User: The target is a DUF971 domain-containing protein from the Bacteroidota/Chlorobiota group.

Target sequence: MHPLNFEQPSPELLAIRWQDETTSTISTTLLRQHCPCTNCRSNAHLIPTNGRSLLTQSMTTIRELVLIGSRQLQIIWEDGHQWGLYSWEMLRTLADQKLPGPEPNPPRRGG

Starting antibody Fv, numbered sequentially along each chain: VH: EVQLVESGGGLVQPGGSLRLSCAASGFTLSGYGMHWVRQAPGKGLEWVGWILAFDGSTDYADSVKGRFTISADTSKNTAYLQMNSLRAEDTAVYYCARIMLRSVYWGQGTLVTVSS VL: DIQMTQSPSSLSASVGDRVTITCRASQDVSSFLAWYQQKPGKAPKLLIYSASRLQSGVPSRFSGSGSGTDFTLTISSLQPEDFATYYCQQSFSKTYTFGQGTKVEIK

Predicted starting complex, target first:
């Protein structure tokens, strides 16, 4: 399963048409927050996960998309970040996610 | 720099065949969808088909299905349009294009004339 | 295939005029619509992508609007370099159909 096309209905959204004719829509903020590269994972404590964002406009603005092999999308951001490779499965999972409503965040470890 | 150069156009009789090439440079073909678009003299643009060069997935306009085949050779960084059973209405300038979101590049076009 | 119908097929206008071109899809294409400009002997040039987003380097007098089935390209004040043919193209389906084009000529 691979994408047919990519569009941005607004600057904050990426829409993906899939080969099965379904459409996924993902916020660019969510994409950047979940960047799978080693550096972003190592610095996850500096990027909020509770719906609040400290990301600048250039960090969440897409400059270019590149297909990497048959299964991954490279996103090149306007701030120059480009090291995250997103699998098709990850993109579909992110598109299905909704931020928790009034529910509390998961408990931190109880030791 | 990104460049696309079409070649292989020319004069061919109805019922004949012709293969067009789209040589790409400045990028790796397999990272993108490659499109063929044609324009008959004095007429509008007509999308012909596309290929995802990495896995060979293709789709075609109804007007050319069964007669045209798009392929790619990633080792040569080149896409191809094989045209069979050519008709007078296939006479056009044929463009190849790389289209991904706002990243869009076109070749210069190559003329195909189908005439007796 | 999704049919894309442009209106008008041609128009005559003077420098400084506001020009509006419409594009209607035979079925919902969401925001998967682009506008291209083409001058004689040249390859098309992307003006608008995703229905309303202006391509880099395109003057701000160009704007796009619409979603679903009805789309509009507007040139707010026509310039001499804008006399050309304009095409819409949908990229929602597996086939990327163009409208038939709109020729903008000097009055």
């Amino acid at each position: 399963m691979h994408p047919l096309n990519f569009e941005q209905p607004s600057p904050e959204l990426l829409a993906i048409r899939w080969q099965d004719e379904t459409t996924s829509t993902i916020s660019t903020t969510l994409l950047r927050q979940h960047c799978p590269c080693t550096n972003c994972r190592s610095n996850a404590h500096l990027i909020p996960t509770n719906g609040r964002s400290l990301l600048t406009q250039s960090m969440t603005t897409i400059r270019e998309l590149v297909l990497i092999g048959s299964r991954q999308l490279q996103i090149i951001w306007e701030d120059g970040h480009q090291w995250g490779l997103y699998s098709w499965e990850m993109l579909r999972t992110l598109a299905d996610q909704k931020l928790p409503g009034p529910e509390p965040n998961p408990p931190r470890r109880g030791g | 720099e990104v460049q696309l150069v079409e070649s292989g156009g020319g004069l061919v009789q109805p019922g004949g065949s012709l293969r067009l090439s789209c040589a790409a440079s400045g990028f790796t073909l397999s990272g993108y969808g490659m499109h063929w678009v044609r324009q008959a003299p004095g007429k509008g643009l007509e999308w012909v088909g596309w290929i995802l060069a990495f896995d060979g997935s293709t789709d075609y306009a109804d007007s050319v299905k069964g007669r045209f085949t798009i392929s790619a050779d990633t080792s040569k960084n080149t896409a191809y349009l094989q045209m069979n059973s050519l008709r007078a209405e296939d006479t056009a300038v044929y463009y190849c294009a790389r289209i991904m979101l706002r990243s869009v590049y076109w070749g210069q076009g190559t003329l195909v004339t189908v005439s007796s | 295939d999704i049919q894309m119908t442009q209106s008008p097929s041609s128009l005559s206008a003077s420098v400084g005029d506001r020009v509006t071109i419409t594009c209607r899809a035979s079925q919902d294409v969401s925001s998967f619509l682009a506008w291209y400009q083409q001058k004689p002997g040249k390859a098309p040039k992307l003006l608008i992508y995703s229905a309303s987003r202006l391509q880099s380097g395109v003057p701000s007098r160009f704007s796009g609007s619409g979603s679903g089935t009805d789309f509009t390209l507007t040139i707010s004040s026509l310039q001499p370099e804008d006399f050309a043919t304009y095409y819409c193209q949908q990229s929602f389906s597996k086939t990327y159909t163009f409208g038939q084009g709109t020729k903008v000529e000097i009055k």

Model: All structures and outcomes here are computed, with each effect judged by a prediction model's interface score and nothing measured in a lab.

User: What does light-chain S91I do? This CDR-L3 serine hydrogen-bonds to the target's N5 and E7.

Model: Predicted binding is unchanged, so the starting design remains the current lead. Isoleucine keeps the backbone hydrogen bond to N5 and rests against E7. That packing may offset the loss of the hydroxyl's bonds.

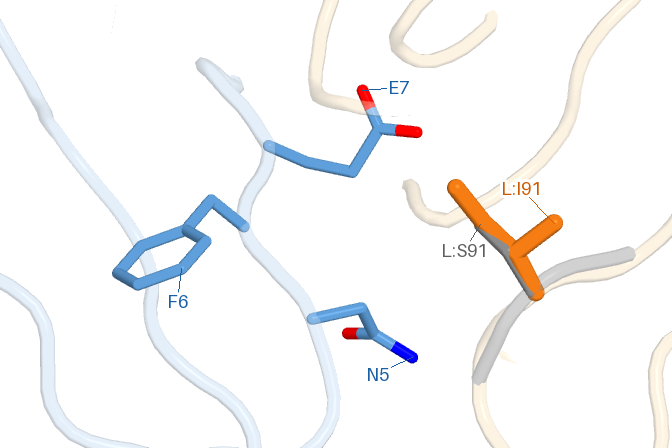
Light-chain S91I beside target N5, F6 and E7, with the old side chain gray, the new one orange and target residues blue. The close-ups each come from a single predicted structure, whose polar contacts are dashed; the text follows the consensus of the predictions, so the two can differ.

User: What about light-chain S50T + F92S? S50, in CDR-L2, hydrogen-bonds to the target's E7 and Q8, while F92, in CDR-L3, lies against target R17 and bonds to it through the backbone.

Model: This mutant is far inferior by the score, and the model cannot place it reliably. Threonine's extra methyl could crowd a close polar contact, and serine cannot cover R17 as a ring does. Either could be responsible.

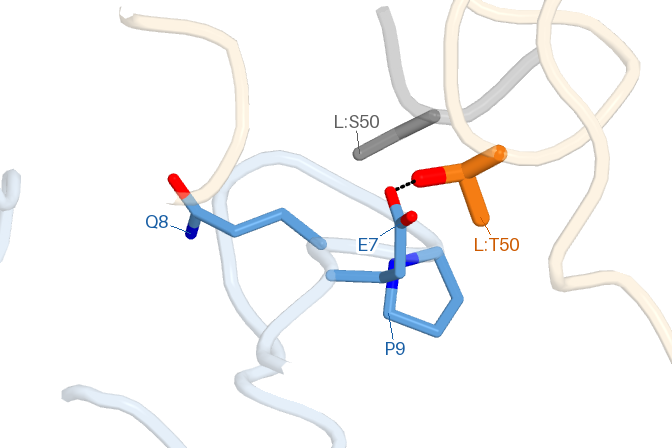
Light-chain S50T with target E7, Q8 and P9.

User: And light-chain R53M + S91Y? R53, in CDR-L2, hydrogen-bonds to target Q8 and touches P11, and S91 has its bonds to N5 and E7.

Model: Predicted binding is reduced, and the docking becomes uncertain. Methionine lacks arginine's hydrogen-bond donors, and tyrosine may be too large where isoleucine is tolerated, but the two effects cannot be separated.

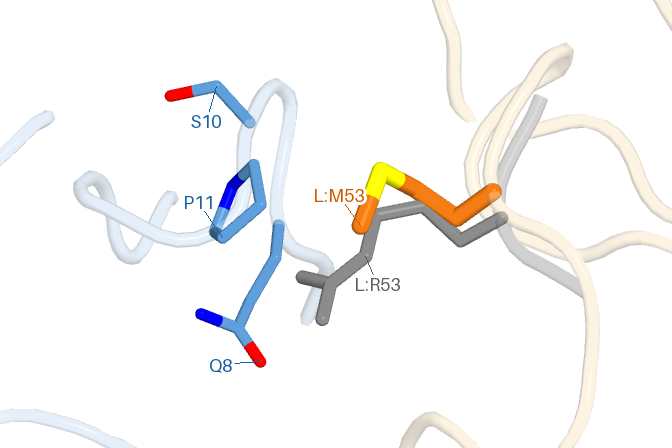
Light-chain R53M near target Q8, S10 and P11.

User: How does light-chain F32L fare? This CDR-L1 ring sits against the target's N5, E7, A15 and R17.

Model: Predicted binding drops sharply, leaving no trustworthy arrangement to inspect. Leucine is still hydrophobic, so the broad, flat shape of phenylalanine is probably what suits these strand residues.

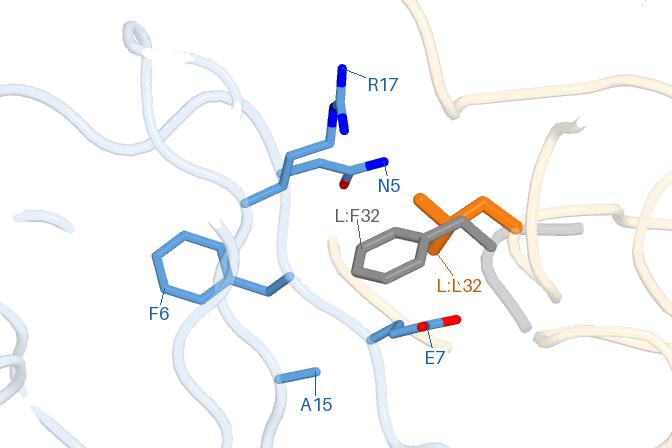
Light-chain F32L among target N5, E7, A15 and R17.

User: What happens with heavy-chain G33M? The glycine, in CDR-H1, has no consistent contact with the target.

Model: The mutant is superior by the score and becomes the current lead. Methionine reaches the target's L4, while heavy-chain F54 picks up target H2 and heavy-chain R102 settles against target R63. The flexible, nonpolar side chain likely fills space beside the leucine that glycine leaves empty.

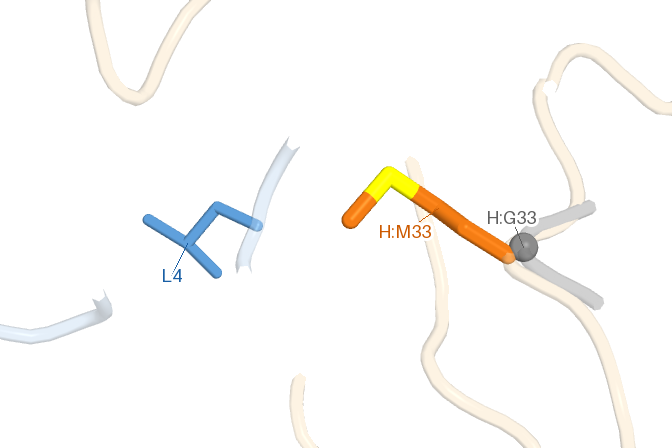
Heavy-chain G33M next to target L4.

User: On that background, what of light-chain F32L + S50N? F32 covers the target patch around E7 and R17, and S50 bonds to E7 and Q8.

Model: Predicted binding is greatly reduced, with no dependable model of the complex. F32L is already very costly alone, so this says little about asparagine, except that it offers no rescue.

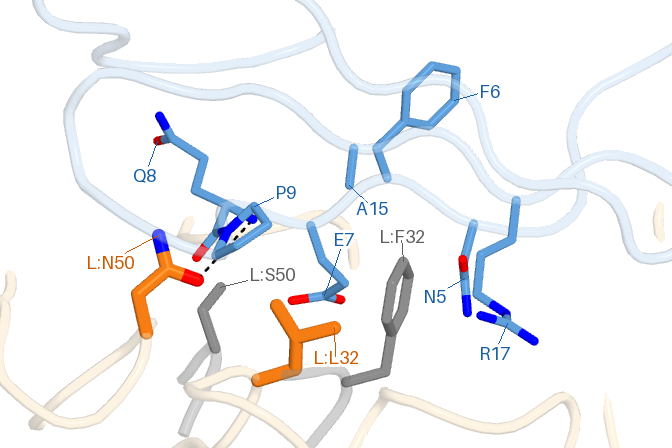
Light-chain F32L + S50N with target N5, E7, Q8, A15 and R17.

User: What about light-chain F32Y, which adds a hydroxyl to the ring touching target N5, E7, A15 and R17?

Model: It is inferior by the score. Tyrosine keeps N5, E7 and R17 and adds a backbone hydrogen bond to E7, but loses A15. Light-chain S31 also leaves target P9, although heavy-chain L101 gains target F6. The ring seems to preserve the binding mode, while the hydroxyl may shift the loop unfavorably.

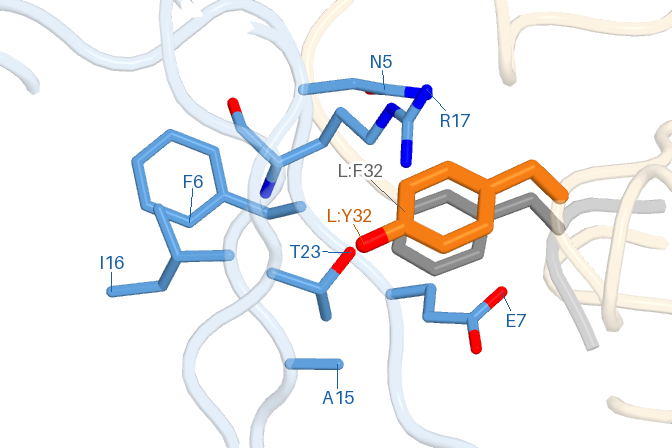
Light-chain F32Y against target N5, E7, A15, R17 and T23.

User: And light-chain F32K, at that same phenylalanine over target E7 and R17?

Model: Predicted binding falls steeply, and the antibody's placement is unclear. Lysine could in principle pair with E7, but it would also lie near the positive R17 and offers no flat face. The substitutions here together suggest a need for an unadorned aromatic ring.

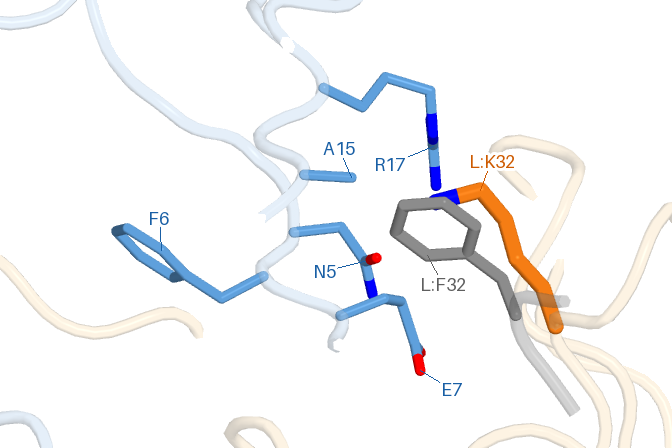
Light-chain F32K with target N5, E7, A15 and R17.

User: How about light-chain S50R? The serine bonds to target E7 and to the backbone of Q8.

Model: By the score it is far inferior, and no convincing complex emerges. Because it stands alone, this mutation shows that the position matters. Arginine's charge complements E7, but its bulk probably cannot fit where serine approaches the target backbone so closely.

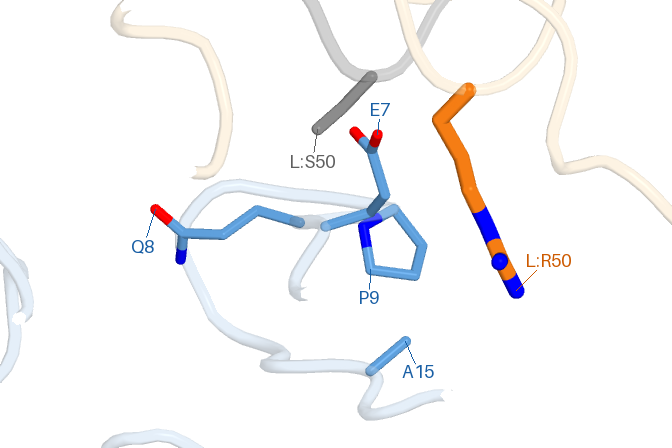
Light-chain S50R beside target E7, Q8 and P9.

User: What does heavy-chain Y32L + light-chain Y96Q do? In the current lead, Y32 in CDR-H1 only grazes target V66 and L67, and Y96 in CDR-L3 brushes L4 and N5.

Model: Predicted binding is essentially unchanged, and the mutations are not kept. The leucine meets target L4 and L67, while the glutamine just skims N5. Heavy-chain S57 gains a hydrogen bond to target Q19, but heavy-chain R102 loses target R63 and its salt bridge to E78, and light-chain S91 loses a bond to N5. Gains and losses may roughly cancel.

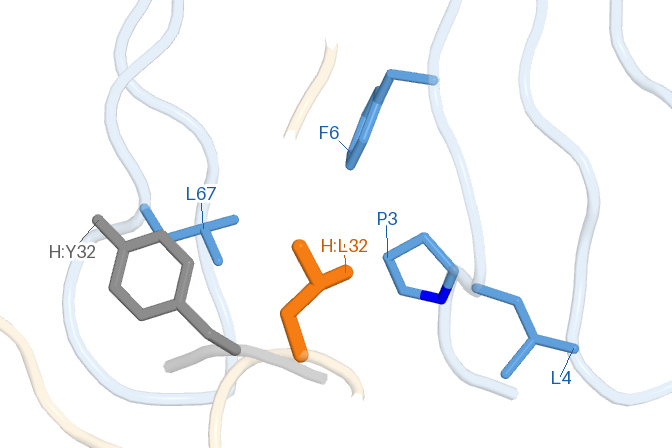
Heavy-chain Y32L near target P3, L4, F6 and L67, with the old binder superimposed on the new pose.

User: And heavy-chain S57D + light-chain S31F? S57, in CDR-H2, hardly reaches target Q19, and S31, in CDR-L1, touches P9.

Model: Predicted binding is improved, making this the current lead. The aspartate hydrogen-bonds to Q19, and the phenylalanine spreads over E7, P9 and A15. Light-chain F32 trades target A15 for T23, and heavy-chain Y32 bonds to target E64, though heavy-chain R102 lets go of R63 and E78. A carboxylate suits glutamine's amide and a ring suits proline and alanine, so either mutation may contribute.

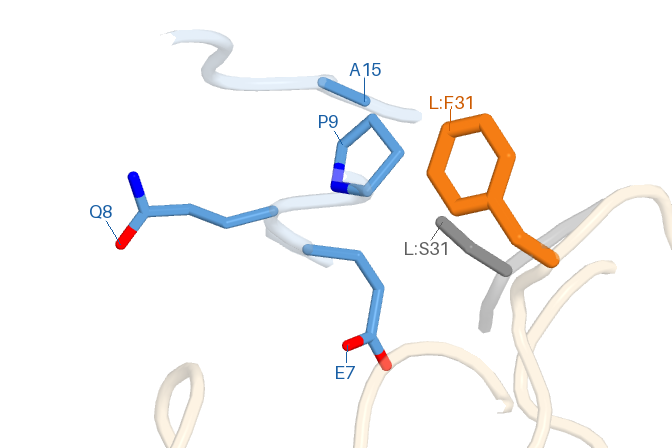
Light-chain S31F with target E7, Q8, P9 and A15.

User: What about heavy-chain R98N + light-chain S50L? R98, in CDR-H3, forms a salt bridge with target E64, and S50 still bonds to E7 and Q8.

Model: The pair is far inferior by the score, and its position on the target is unresolved. Asparagine cannot form the salt bridge, and leucine puts bulk in place of a hydroxyl. S50L fits the pattern of poor results whenever that serine is enlarged, but R98N's share is unknown.

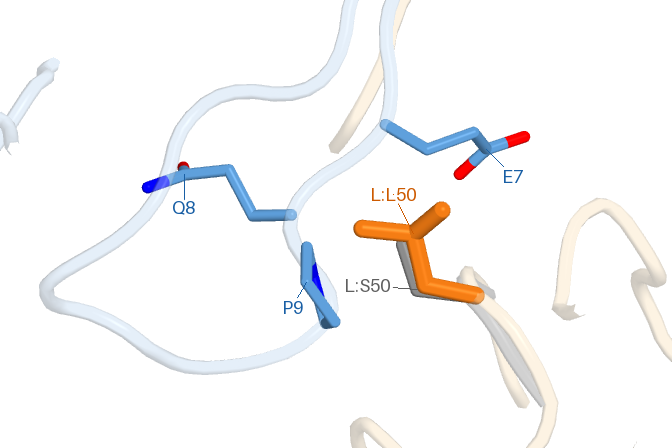
Light-chain S50L by target E7, Q8 and P9, with the mutant superimposed on the earlier design's pose.

User: How does heavy-chain F54H do? This CDR-H2 ring rests on the target's G69 and S70.

Model: The score rates it level with the current lead, which stays. Histidine keeps G69 and gives up S70. This target loop apparently accepts a smaller, more polar ring.

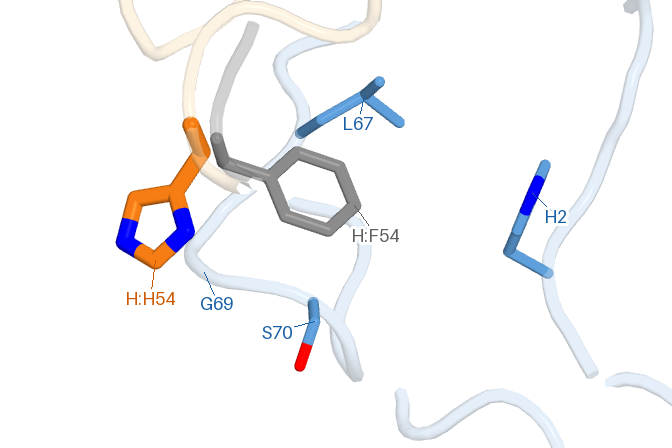
Heavy-chain F54H near target H2, L67, G69 and S70.

User: And heavy-chain M100T? The methionine, in CDR-H3, nestles against target F6, L65 and L67.

Model: Predicted binding is reduced. Threonine makes only glancing contact with F6 and L65 and misses L67. It is probably too short and polar to fill this hydrophobic patch.

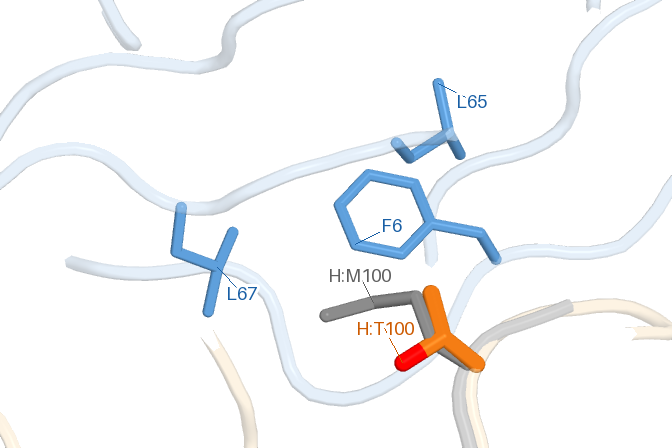
Heavy-chain M100T facing target F6, L65 and L67.

User: What happens with light-chain F31E + S52N? F31 covers target E7, P9 and A15, and S52, in CDR-L2, is just within reach of P9.

Model: This mutant is inferior by the score. Glutamate scarcely meets E7 and P9, and asparagine holds no lasting contact. Small gains elsewhere, such as light-chain F32 returning to target A15, do not compensate. Replacing a ring with a negative charge beside E7 is the likelier cause, though it is not isolated.

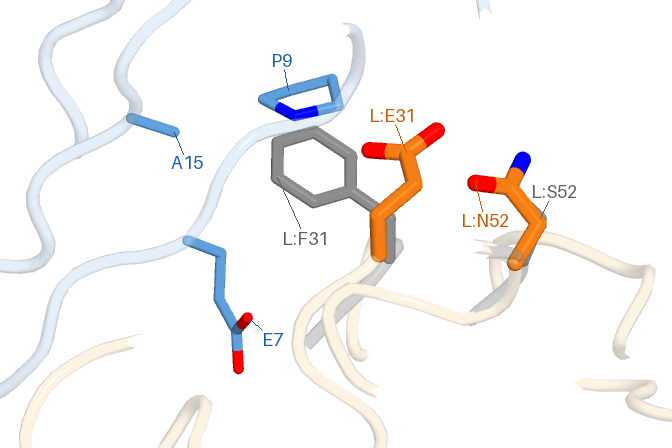
Light-chain F31E + S52N near target E7, P9 and A15.

User: What about light-chain R53I? The arginine now bonds to the backbone of target Q8 and lies along S10 and P11.

Model: Predicted binding is much reduced. Isoleucine touches Q8 and S10, but the hydrogen bond and the P11 contact disappear. This loop may prefer a long side chain with a polar tip, although the contacts only partly explain so large a drop.

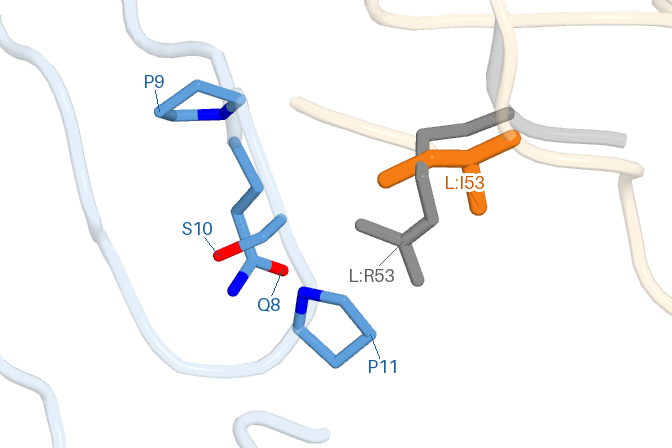
Light-chain R53I along target Q8, P9, S10 and P11.

User: And heavy-chain A53D + I99R? Neither A53 in CDR-H2 nor I99 in CDR-H3 touches the target consistently.

Model: The mutant is superior by the score and takes over as the current lead. Arginine forms a salt bridge with target E7, the aspartate stays clear of the target, and light-chain Y96 gains packing against target N5. The new charge pair is the most plausible reason, but an indirect effect of A53D cannot be excluded.

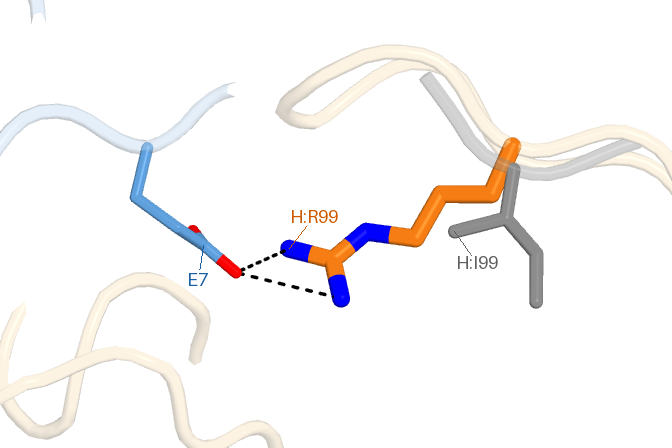
Heavy-chain I99R with target E7.

User: What does light-chain R53F + F92A do? In this lead R53 touches only target P11, while F92 lies against R17 and bonds to it through the backbone.

Model: Predicted binding suffers a large loss. The new phenylalanine spans P9, S10 and P11, while alanine keeps the backbone bond to R17 but loses the packing. Heavy-chain L101 also loses target Q8, light-chain S91 its bond to E7, and light-chain Y96 its packing on N5. Either mutation could be loosening the wider interface, and extra contact with the proline-rich loop does not make up for it.

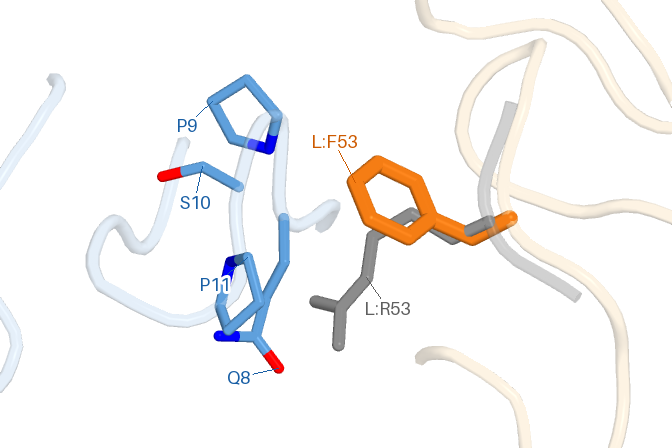
Light-chain R53F against target Q8, P9, S10 and P11.

User: Which design is best overall?

Model: It is the one carrying heavy-chain G33M + A53D + S57D + I99R and light-chain S31F. Its predicted binding is greatly improved over the start, and its interface is modelled with confidence.

Its sequence: VH: EVQLVESGGGLVQPGGSLRLSCAASGFTLSGYMMHWVRQAPGKGLEWVGWILDFDGDTDYADSVKGRFTISADTSKNTAYLQMNSLRAEDTAVYYCARRMLRSVYWGQGTLVTVSS VL: DIQMTQSPSSLSASVGDRVTITCRASQDVSFFLAWYQQKPGKAPKLLIYSASRLQSGVPSRFSGSGSGTDFTLTISSLQPEDFATYYCQQSFSKTYTFGQGTKVEIK

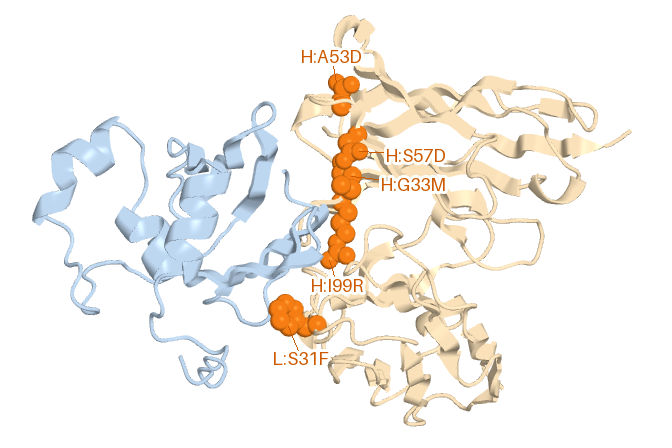
The whole final complex, with the target pale blue, the binder pale orange and side chains that differ from the start as orange spheres.

User: So what does this target want from a binder?

Model: The predictions favor a close fit around the target's stretch from L4 to P11, centered on E7. That means a small serine at light-chain 50 to bond with E7 and Q8, phenylalanine at light-chain 32 over E7 and R17, and arginine at light-chain 53 beside the proline-rich loop. They also favor long, nonpolar side chains at heavy-chain 33 and 100, against target L4 and the F6, L65 and L67 patch.

With less certainty, because these positions change only in pairs, they favor heavy-chain R99 opposite target E7, heavy-chain D57 by Q19, and light-chain rings at 31 over P9 and A15 and at 92 against R17. There is some latitude at light-chain 91 and heavy-chain 54, which accept isoleucine and histidine respectively.

The predictions argue against enlarging light-chain S50, replacing light-chain F32 even with tyrosine, making light-chain 53 hydrophobic or shortening heavy-chain M100, and probably against an acidic side chain next to E7. Every predicted gain comes from positions with little or no target contact, while the established core is left in place.